Swaps in a nanobody against a Chitinophaga immunity protein 40 domain

The starting design is a nanobody (VHH) modelled against an Immunity protein 40 domain-containing protein from Chitinophaga. All binding outcomes here are predictions drawn from computed models of the complex, and neither structures nor outcomes are measured.

Target sequence: MKLVGFIKELDNYDWASPLCNELGEESNAEELVNNIISYLEKGKLILGWMGYFVDLRTQDPIAPHAFLTDGVWVWPSYYLYYLKMYPQYKLDNSFINYLREKNFVIGEILNEDAILNEFIEKLKN

Starting nanobody: EVQLVESGGGVVQPGGSLRLSCVASRISDRSDYMAWYRQTPGNQRDWLATIFTDYFEIYADSVKGRFTVSRDNAKNTVYLQMNSLRPEDTALYYCRDLFTRYWGQGTLVTVSS

Modelled complex:
């Protein structure tokens, strides 16, 4: 499985980057962002906890503690929010190319248990 | 400019229910993040609930299980269903568009016997 959209200040994983490193100089095309968000909204929840994530600048609660998948990638629930609210949020080229190959259509997700197990092993390291 | 108009407030006895509405007058096709807050005199506004399209609903611990946020996109309206109301729920209730950060004008809820 592959990971996208993790922000170190929110998840505190060693492999995640700080928000400041995830912001670029150019704004993303609005249509592209909307297509990504529509895809991510169809993800399957694989793991969640009590509590919520916040906007780091305002401290407003914006997402539950949850992680979602499409059977190949895993993302945190807050990824959709940061894509929408931060127009300069850097896009992961590997993820975008993957989405374009699928025409932004999420397929049926049959392997969520396997993805969860792999994700849990990643979190332990 | 976005204008948010809250309605549905009133006087209710403890244990009663009310449904608040928040209508946006100038929304694009998507008002992605809407939230409810309340304020008592002399205090800051307290966050209650957030709804993101049909995707997420999150609640403050103080209202979880009693309040439900929902939306009707065809009417550009967000609702707050309040059940099992208590005197400490007496406040001015606001909705907020988290994208534009605009506030509504508020609707008063009074819970008293």
């Amino acid at each position: 499985m592959k990971l996208v959209g993790f922000i170190k200040e929110l998840d505190n994983y060693d492999w995640a980057s700080p928000l400041c490193n995830e912001l670029g100089e150019e704004s993303n095309a609005e249509e592209l962002v909307n297509n990504i968000i529509s895809y991510l909204e169809k993800g399957k929840l694989i793991l969640g906890w009590m509590g919520y994530f916040v906007d780091l600048r305002t401290q407003d609660p914006i997402a539950p503690h949850a992680f979602l998948t499409d059977g190949v990638w895993v993302w945190p629930s807050y990824y959709l929010y940061y894509l929408k609210m931060y127009p300069q949020y850097k896009l992961d080229n590997s993820f975008i190319n993957y989405l374009r190959e699928k025409n932004f259509v999420i397929g049926e997700i049959l392997n969520e248990d396997a993805i969860l197990n792999e994700f849990i092993e990643k979190l332990k390291n | 400019e976005v204008q948010l108009v809250e309605s549905g407030g009133g006087v209710v006895q403890p244990g009663g229910s009310l449904r608040l509405s928040c209508v946006a007058s100038r929304i694009s096709d998507r008002s992605d993040y809407m939230a409810w807050y309340r304020q008592t005199p002399g205090n800051q506004r307290d966050w209650l609930a957030t709804i993101f399209t049909d995707y997420f609903e999150i609640y403050a611990d103080s209202v979880k299980g009693r309040f439900t946020v929902s939306r009707d996109n065809a009417k550009n309206t967000v609702y707050l269903q309040m059940n099992s109301l208590r005197p400490e729920d007496t406040a001015l209730y606001y909705c907020r568009d988290l994208f534009t950060r605009y506030w509504g004008q508020g609707t008063l809820v009074t819970v008293s016997s």

Numbering runs sequentially along each chain and follows no antibody scheme. The nanobody lies across the target's stretch from Asp60 to Pro64 and reaches the helical residues nearby. Framework Trp47 and CDR2 Ile58 cover the target's Tyr52 and Pro61, while framework Tyr37 and CDR3 Arg96 engage its Asp60. CDR2 extends to the target's Glu41 and Leu80, and CDR1 and CDR3 meet its Tyr81, Lys84 and Met85. Each trial is compared with the reference, meaning the best design so far.

Trial 1. I'd call Phe52 to Leu with Arg101 to Pro a predicted loser for binding the target. In the reference, CDR2 Phe52 packs on the target's Leu80, and CDR3 Arg101 only grazes its Thr58 and Met85. The variant has no reliable pose. Leucine offers less surface and proline constrains the backbone, so either could be responsible. Neither is kept.

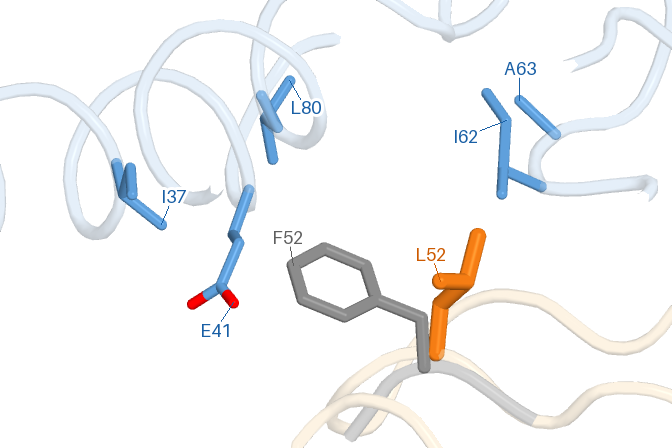
Phe52 to Leu, laid onto the reference pose, with the old side chain gray, the new one orange and target residues including Glu41, Ile62 and Leu80 blue. Each close-up shows one of several predicted models, with close polar atoms joined by dashes; the discussion ignores those that don't recur across predictions.

Trial 2. According to the prediction, Thr53 to Arg with Leu98 to Asn makes the binder worse at holding the target. CDR2 Thr53 hydrogen-bonds to the target's Glu41, and CDR3 Leu98 brushes its Asp60, Pro61, Ile62 and Met85. Arginine might seem a natural partner for glutamate, yet the variant cannot be placed with confidence. The reference stands.

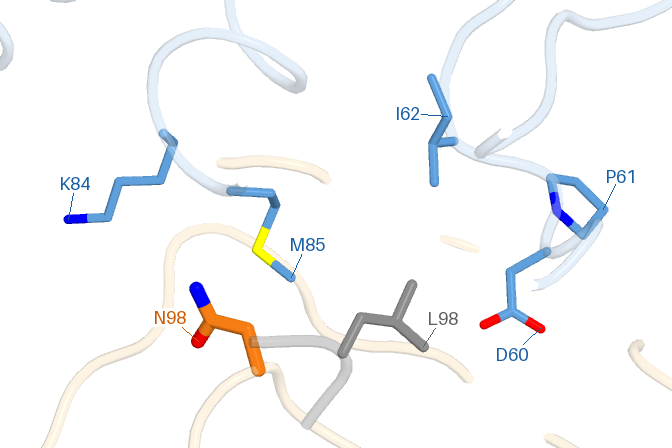
Leu98 to Asn, laid onto the reference pose, near the target's Asp60, Pro61, Ile62 and Met85.

Trial 3. For Thr53 to Ile with Arg101 to Thr, the predicted call is reduced binding. Isoleucine has no hydroxyl to offer the target's Glu41, and threonine shortens a side chain that is only lightly engaged. The lost hydrogen bond may matter, but the pose is too uncertain to tell. Both swaps are dropped.

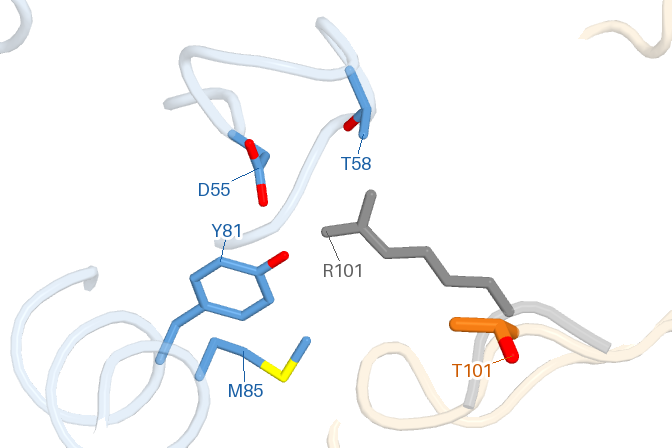
Arg101 to Thr beside the target's Asp55, Thr58, Tyr81 and Met85.

Trial 4. With Tyr33 to Met and Phe56 to Ser, the binder is expected to bind less strongly. CDR1 Tyr33 packs on the target's Ile62 and Tyr81 and hydrogen-bonds to the Ile62 backbone, while CDR2 Phe56 rests on its Pro64 and Ser77. Removing both rings plausibly strips away too much packing. No dependable pose emerges, and the reference stays.

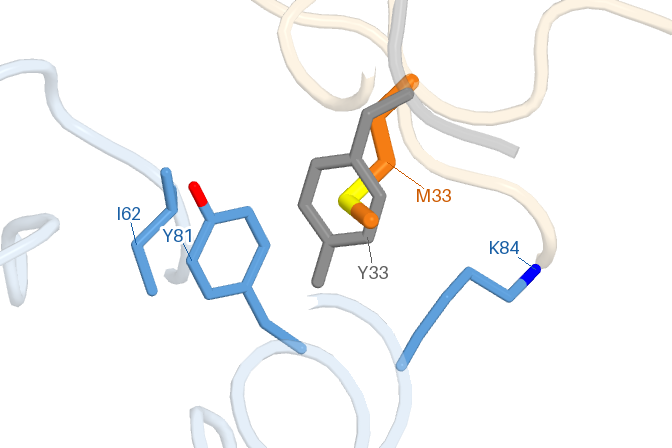
Tyr33 to Met among the target's Ile62, Tyr81 and Lys84.

Trial 5. Ile58 to Tyr with Leu98 to Ser weakens predicted binding. The binder's Ile58 nestles against the target's Tyr52 and its run from Pro61 to Ala63 and Pro64. A tyrosine ring may fit poorly there, though serine also removes the light contacts of Leu98. The placement becomes uncertain, and the pair is discarded.

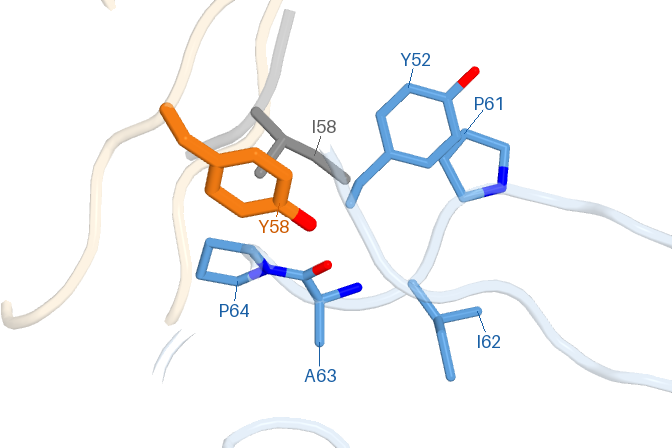
Ile58 to Tyr against the target's Tyr52, Pro61, Ile62, Ala63 and Pro64.

Trial 6. I'd call Thr50 to Asp with Tyr55 to Trp a loser for predicted binding. In CDR2, Thr50 hydrogen-bonds to the backbone of the target's Pro61, and Tyr55 packs on its Glu41, Leu68 and Leu80. Aspartate may be costly to bury against backbone, and tryptophan may be too bulky. Without a trustworthy pose these remain guesses, and neither swap stays.

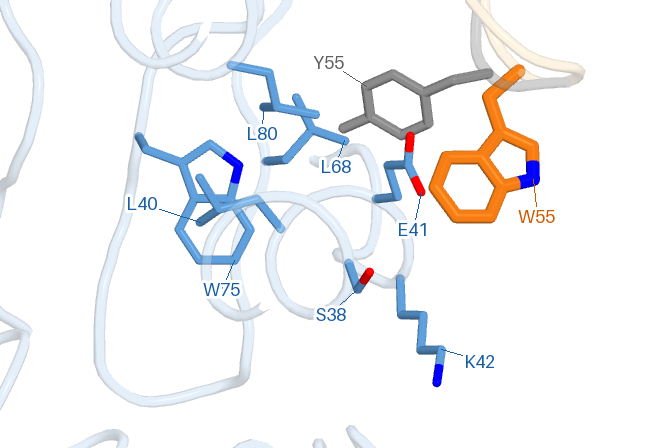
Tyr55 to Trp, laid onto the reference pose, near the target's Glu41, Leu68, Trp75 and Leu80.

Trial 7. According to the prediction, Tyr55 to Leu makes the binder better at holding the target. Leucine keeps the packing on the target's Glu41 but gives up Leu68 and Leu80. The binder's Tyr33 picks up the target's Lys84 while losing its hydrogen bond and packing at Ile62. These contacts do not explain the gain, though a smaller side chain may let CDR2 settle more easily. This variant becomes the reference.

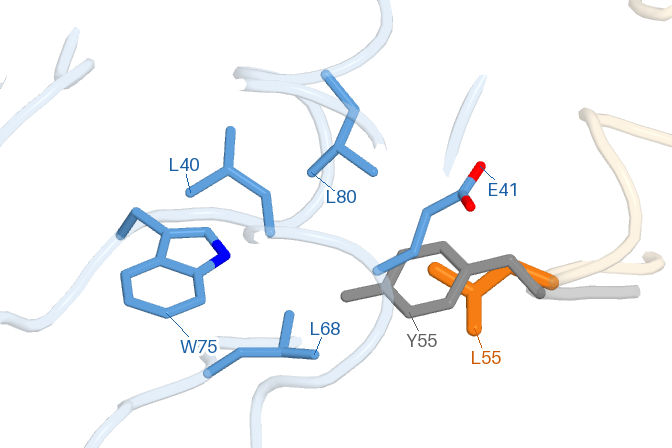
Tyr55 to Leu beside the target's Glu41, Leu68 and Leu80.

Trial 8. For Ile58 to Arg with Phe99 to Met, the predicted call is sharply reduced binding. Arginine brings charge to the largely nonpolar patch around the target's Pro61 and Pro64. Methionine replaces the CDR3 ring that packs on its Lys84 and Met85. I suspect the arginine more, but the swaps are not separated and no credible pose results. Both are dropped.

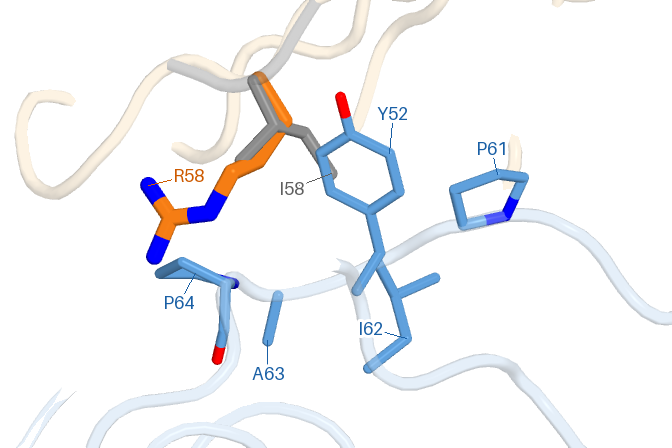
Ile58 to Arg, laid onto the reference pose, against the target's Tyr52, Pro61 and Pro64.

Trial 9. If the binder is edited by Arg101 to Ser, it is expected to bind less strongly. In the current reference, Arg101 forms a salt bridge with the target's Asp55 and packs on its Thr58. Serine has neither the charge nor the reach, and the pose becomes unreliable. This lone swap suggests that the arginine helps anchor the edge of the interface, and Arg101 stays.

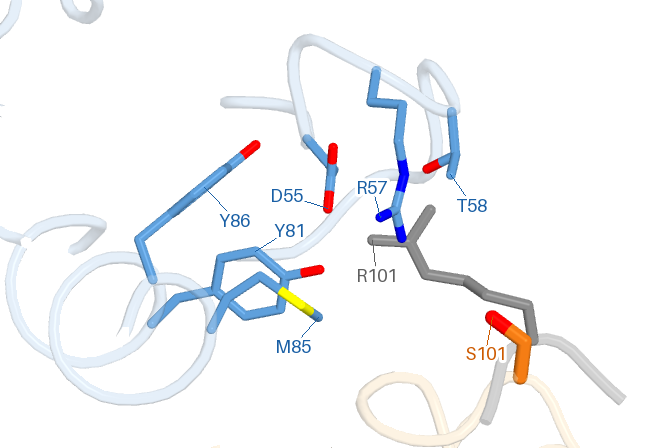
Arg101 to Ser near the target's Asp55, Arg57 and Thr58.

Trial 10. Phe52 to Met with Asp54 to Tyr improves predicted binding. Methionine keeps the contact with the target's Leu80 but loses Tyr81, and CDR2 position 54 has no consistent target contact before or after. The binder's Tyr33 leaves the target's Lys84, and its Asp32 comes close to the like-charged Glu41. The contacts do not account for the gain, although shedding an acid from a loop facing Glu41 could help. Both swaps carry forward.

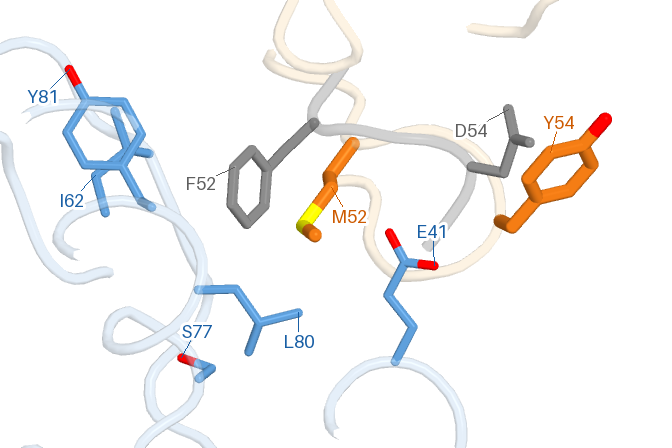
Phe52 to Met and Asp54 to Tyr with the target's Glu41, Ser77, Leu80 and Tyr81.

Trial 11. I'd call Ile58 to Leu with Arg96 to Gly a heavy loser for predicted binding. Leucine changes the branching of the side chain lying on the target's Tyr52, Pro61, Ala63 and Pro64. Glycine erases the salt bridge to its Asp60, the more drastic change chemically, though either could contribute. The variant finds no convincing pose, and the reference holds.

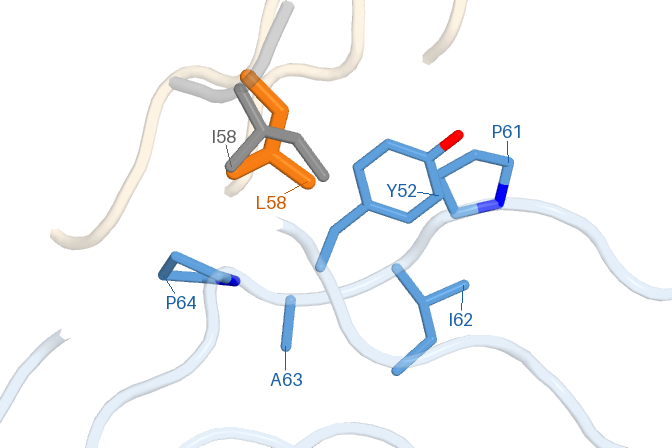
Ile58 to Leu against the target's Tyr52, Pro61, Ala63 and Pro64.

Trial 12. According to the prediction, Thr50 to Ala with Arg96 to Lys makes the binder worse at holding the target. Lysine preserves the salt bridge to the target's Asp60, but alanine loses the Pro61 backbone hydrogen bond and scarcely reaches that residue. New packing by the binder's Thr53 and Ile58, and relief of the Asp32 charge clash, do not compensate. The missing hydroxyl is one plausible cause, and lysine's smaller charged tip is another. Neither swap is kept.

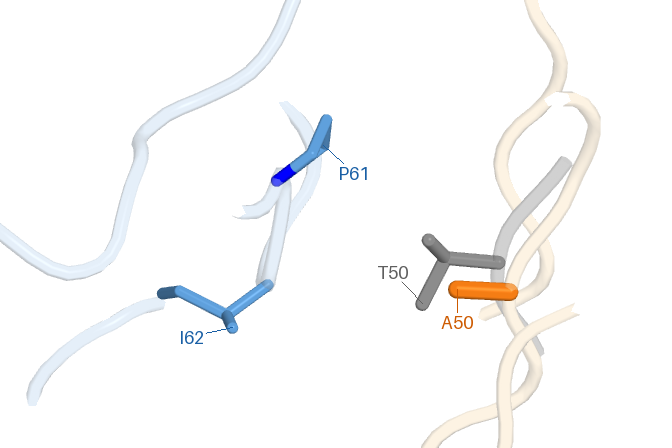
Thr50 to Ala beside the target's Pro61 and Ile62.

Trial 13. For Tyr33 to Trp with Phe99 to Ile, the predicted call is enhanced binding. Tryptophan retains packing on the target's Ile62 and Tyr81, adds Leu80 and Lys84, and trades a backbone hydrogen bond at Tyr81 for one at Ile62. Isoleucine keeps the target's Lys84 and Met85 and adds Tyr81. The binder's Asp32 also no longer crowds Glu41. Together the swaps seem to cover this helix more fully, and both enter the reference.

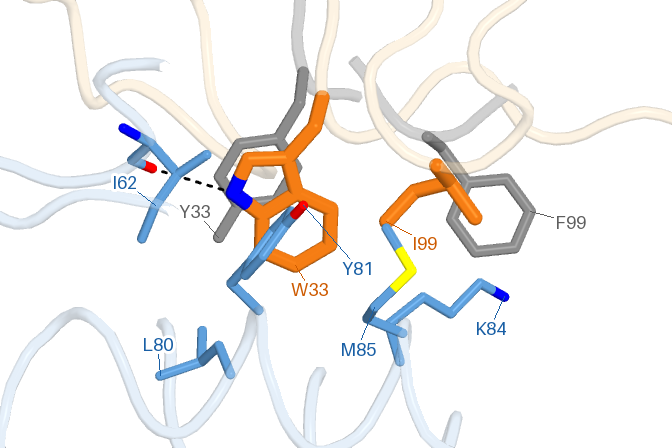
Tyr33 to Trp and Phe99 to Ile against the target's Ile62, Leu80, Tyr81, Lys84 and Met85.

Trial 14. With Thr50 to Ser and Tyr54 to Trp, the binder is expected to bind less strongly. Serine keeps the hydrogen bond to the target's Pro61 backbone. Tryptophan packs on its Glu41 and Leu80, whereas tyrosine only skims Glu41, and the binder's Met52 gains the target's Pro64. The added contacts leave the decline unexplained, though threonine's methyl group may matter or the larger ring may strain the loop. The reference is unchanged.

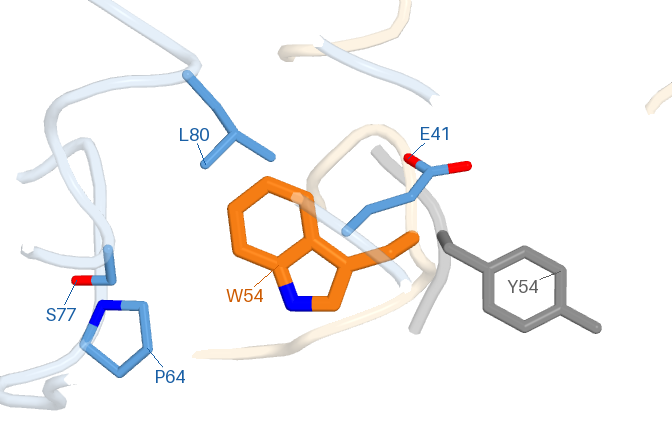
Tyr54 to Trp near the target's Glu41, Pro64, Ser77 and Leu80.

Trial 15. Thr53 to His with Glu57 to Pro improves predicted binding. Thr53 by now only brushes the target's Ile37 and Glu41, whereas histidine both hydrogen-bonds to Glu41 and packs on it. CDR2 position 57 makes no lasting contact either way, but proline may stiffen the loop. The binder's Thr50 gains the target's Ile62, Met52 moves from Ala63 to Pro64, Tyr54 bonds to the Ser77 backbone, and Phe56 leaves Leu68. The pair shares the credit and carries forward.

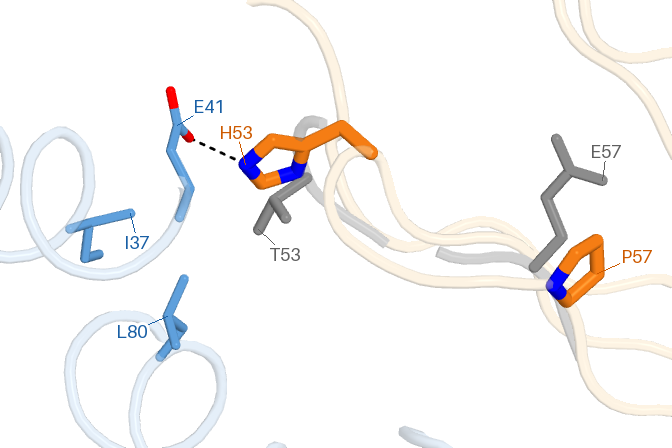
Thr53 to His and Glu57 to Pro, with the target's Ile37, Glu41 and Leu80.

Trial 16. I'd call Leu98 to Arg a heavy loser for predicted binding. Leucine simply packs on the target's Asp60. Arginine keeps that contact and adds a salt bridge to it, plus hydrogen bonds to the target's Thr58 and Tyr81. However, the binder's Arg101 loses its bridge to Asp55, and Thr50 loses Ile62, while Met52 regains Ala63. Another positive charge near Arg96 and Arg101 may disrupt more than it adds. Leu98 stays.

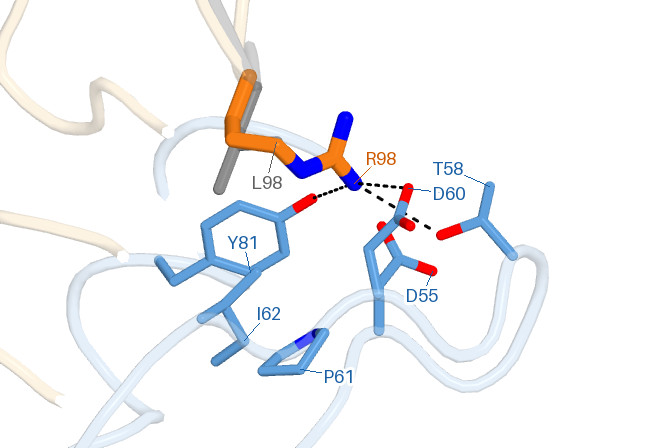
Leu98 to Arg among the target's Asp55, Thr58, Asp60 and Tyr81.

The best design overall comes from trial 15. It carries Trp33, Met52, His53, Tyr54, Leu55, Pro57 and Ile99, has a confidently modelled interface, and is predicted to bind far better than the start.

Final nanobody: EVQLVESGGGVVQPGGSLRLSCVASRISDRSDWMAWYRQTPGNQRDWLATIMHYLFPIYADSVKGRFTVSRDNAKNTVYLQMNSLRPEDTALYYCRDLITRYWGQGTLVTVSS

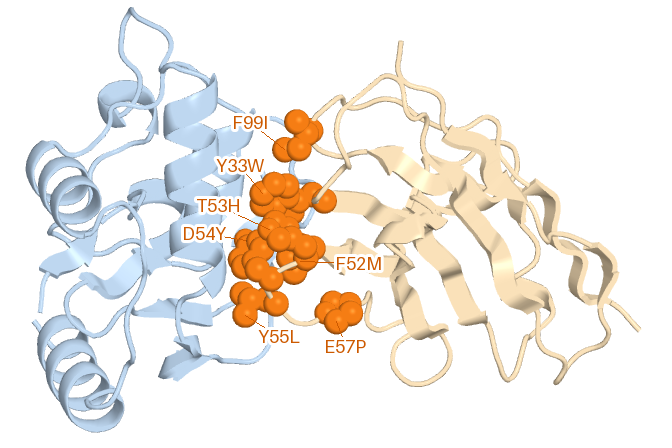
The final complex, with the target pale blue, the binder pale orange and the side chains that differ from the start as orange spheres.

The predictions favor a binder that pairs the target's acids and covers its nonpolar surface. Binder Arg96 and Tyr37 hold the target's Asp60, and Arg101 reaches Asp55 despite the target's nearby Arg57. Trp47 and a branched, nonpolar Ile58 cover the patch at the target's Tyr52 and Pro61, while Thr50 supplies a small hydrogen-bond donor for the Pro61 backbone. The helix bearing the target's Leu80, Tyr81, Lys84 and Met85 suits a large aromatic at binder position 33 together with an aliphatic residue at 99. In CDR2, His53 meets the target's Glu41, Tyr54 spreads over Glu41, Leu68, Ser77 and Leu80, and Met52, Leu55 and Phe56 gather on Pro64.

The clearest evidence comes from the single swaps, which favor leucine over tyrosine at binder position 55, arginine over serine at 101, and leucine over arginine at 98. The predictions also discourage replacing Thr50, Ile58 or Arg96, although each is changed only alongside another swap. Above all, they warn against adding bulk or charge just to gain contacts, since a variant that touches more of this target can still be predicted to bind worse.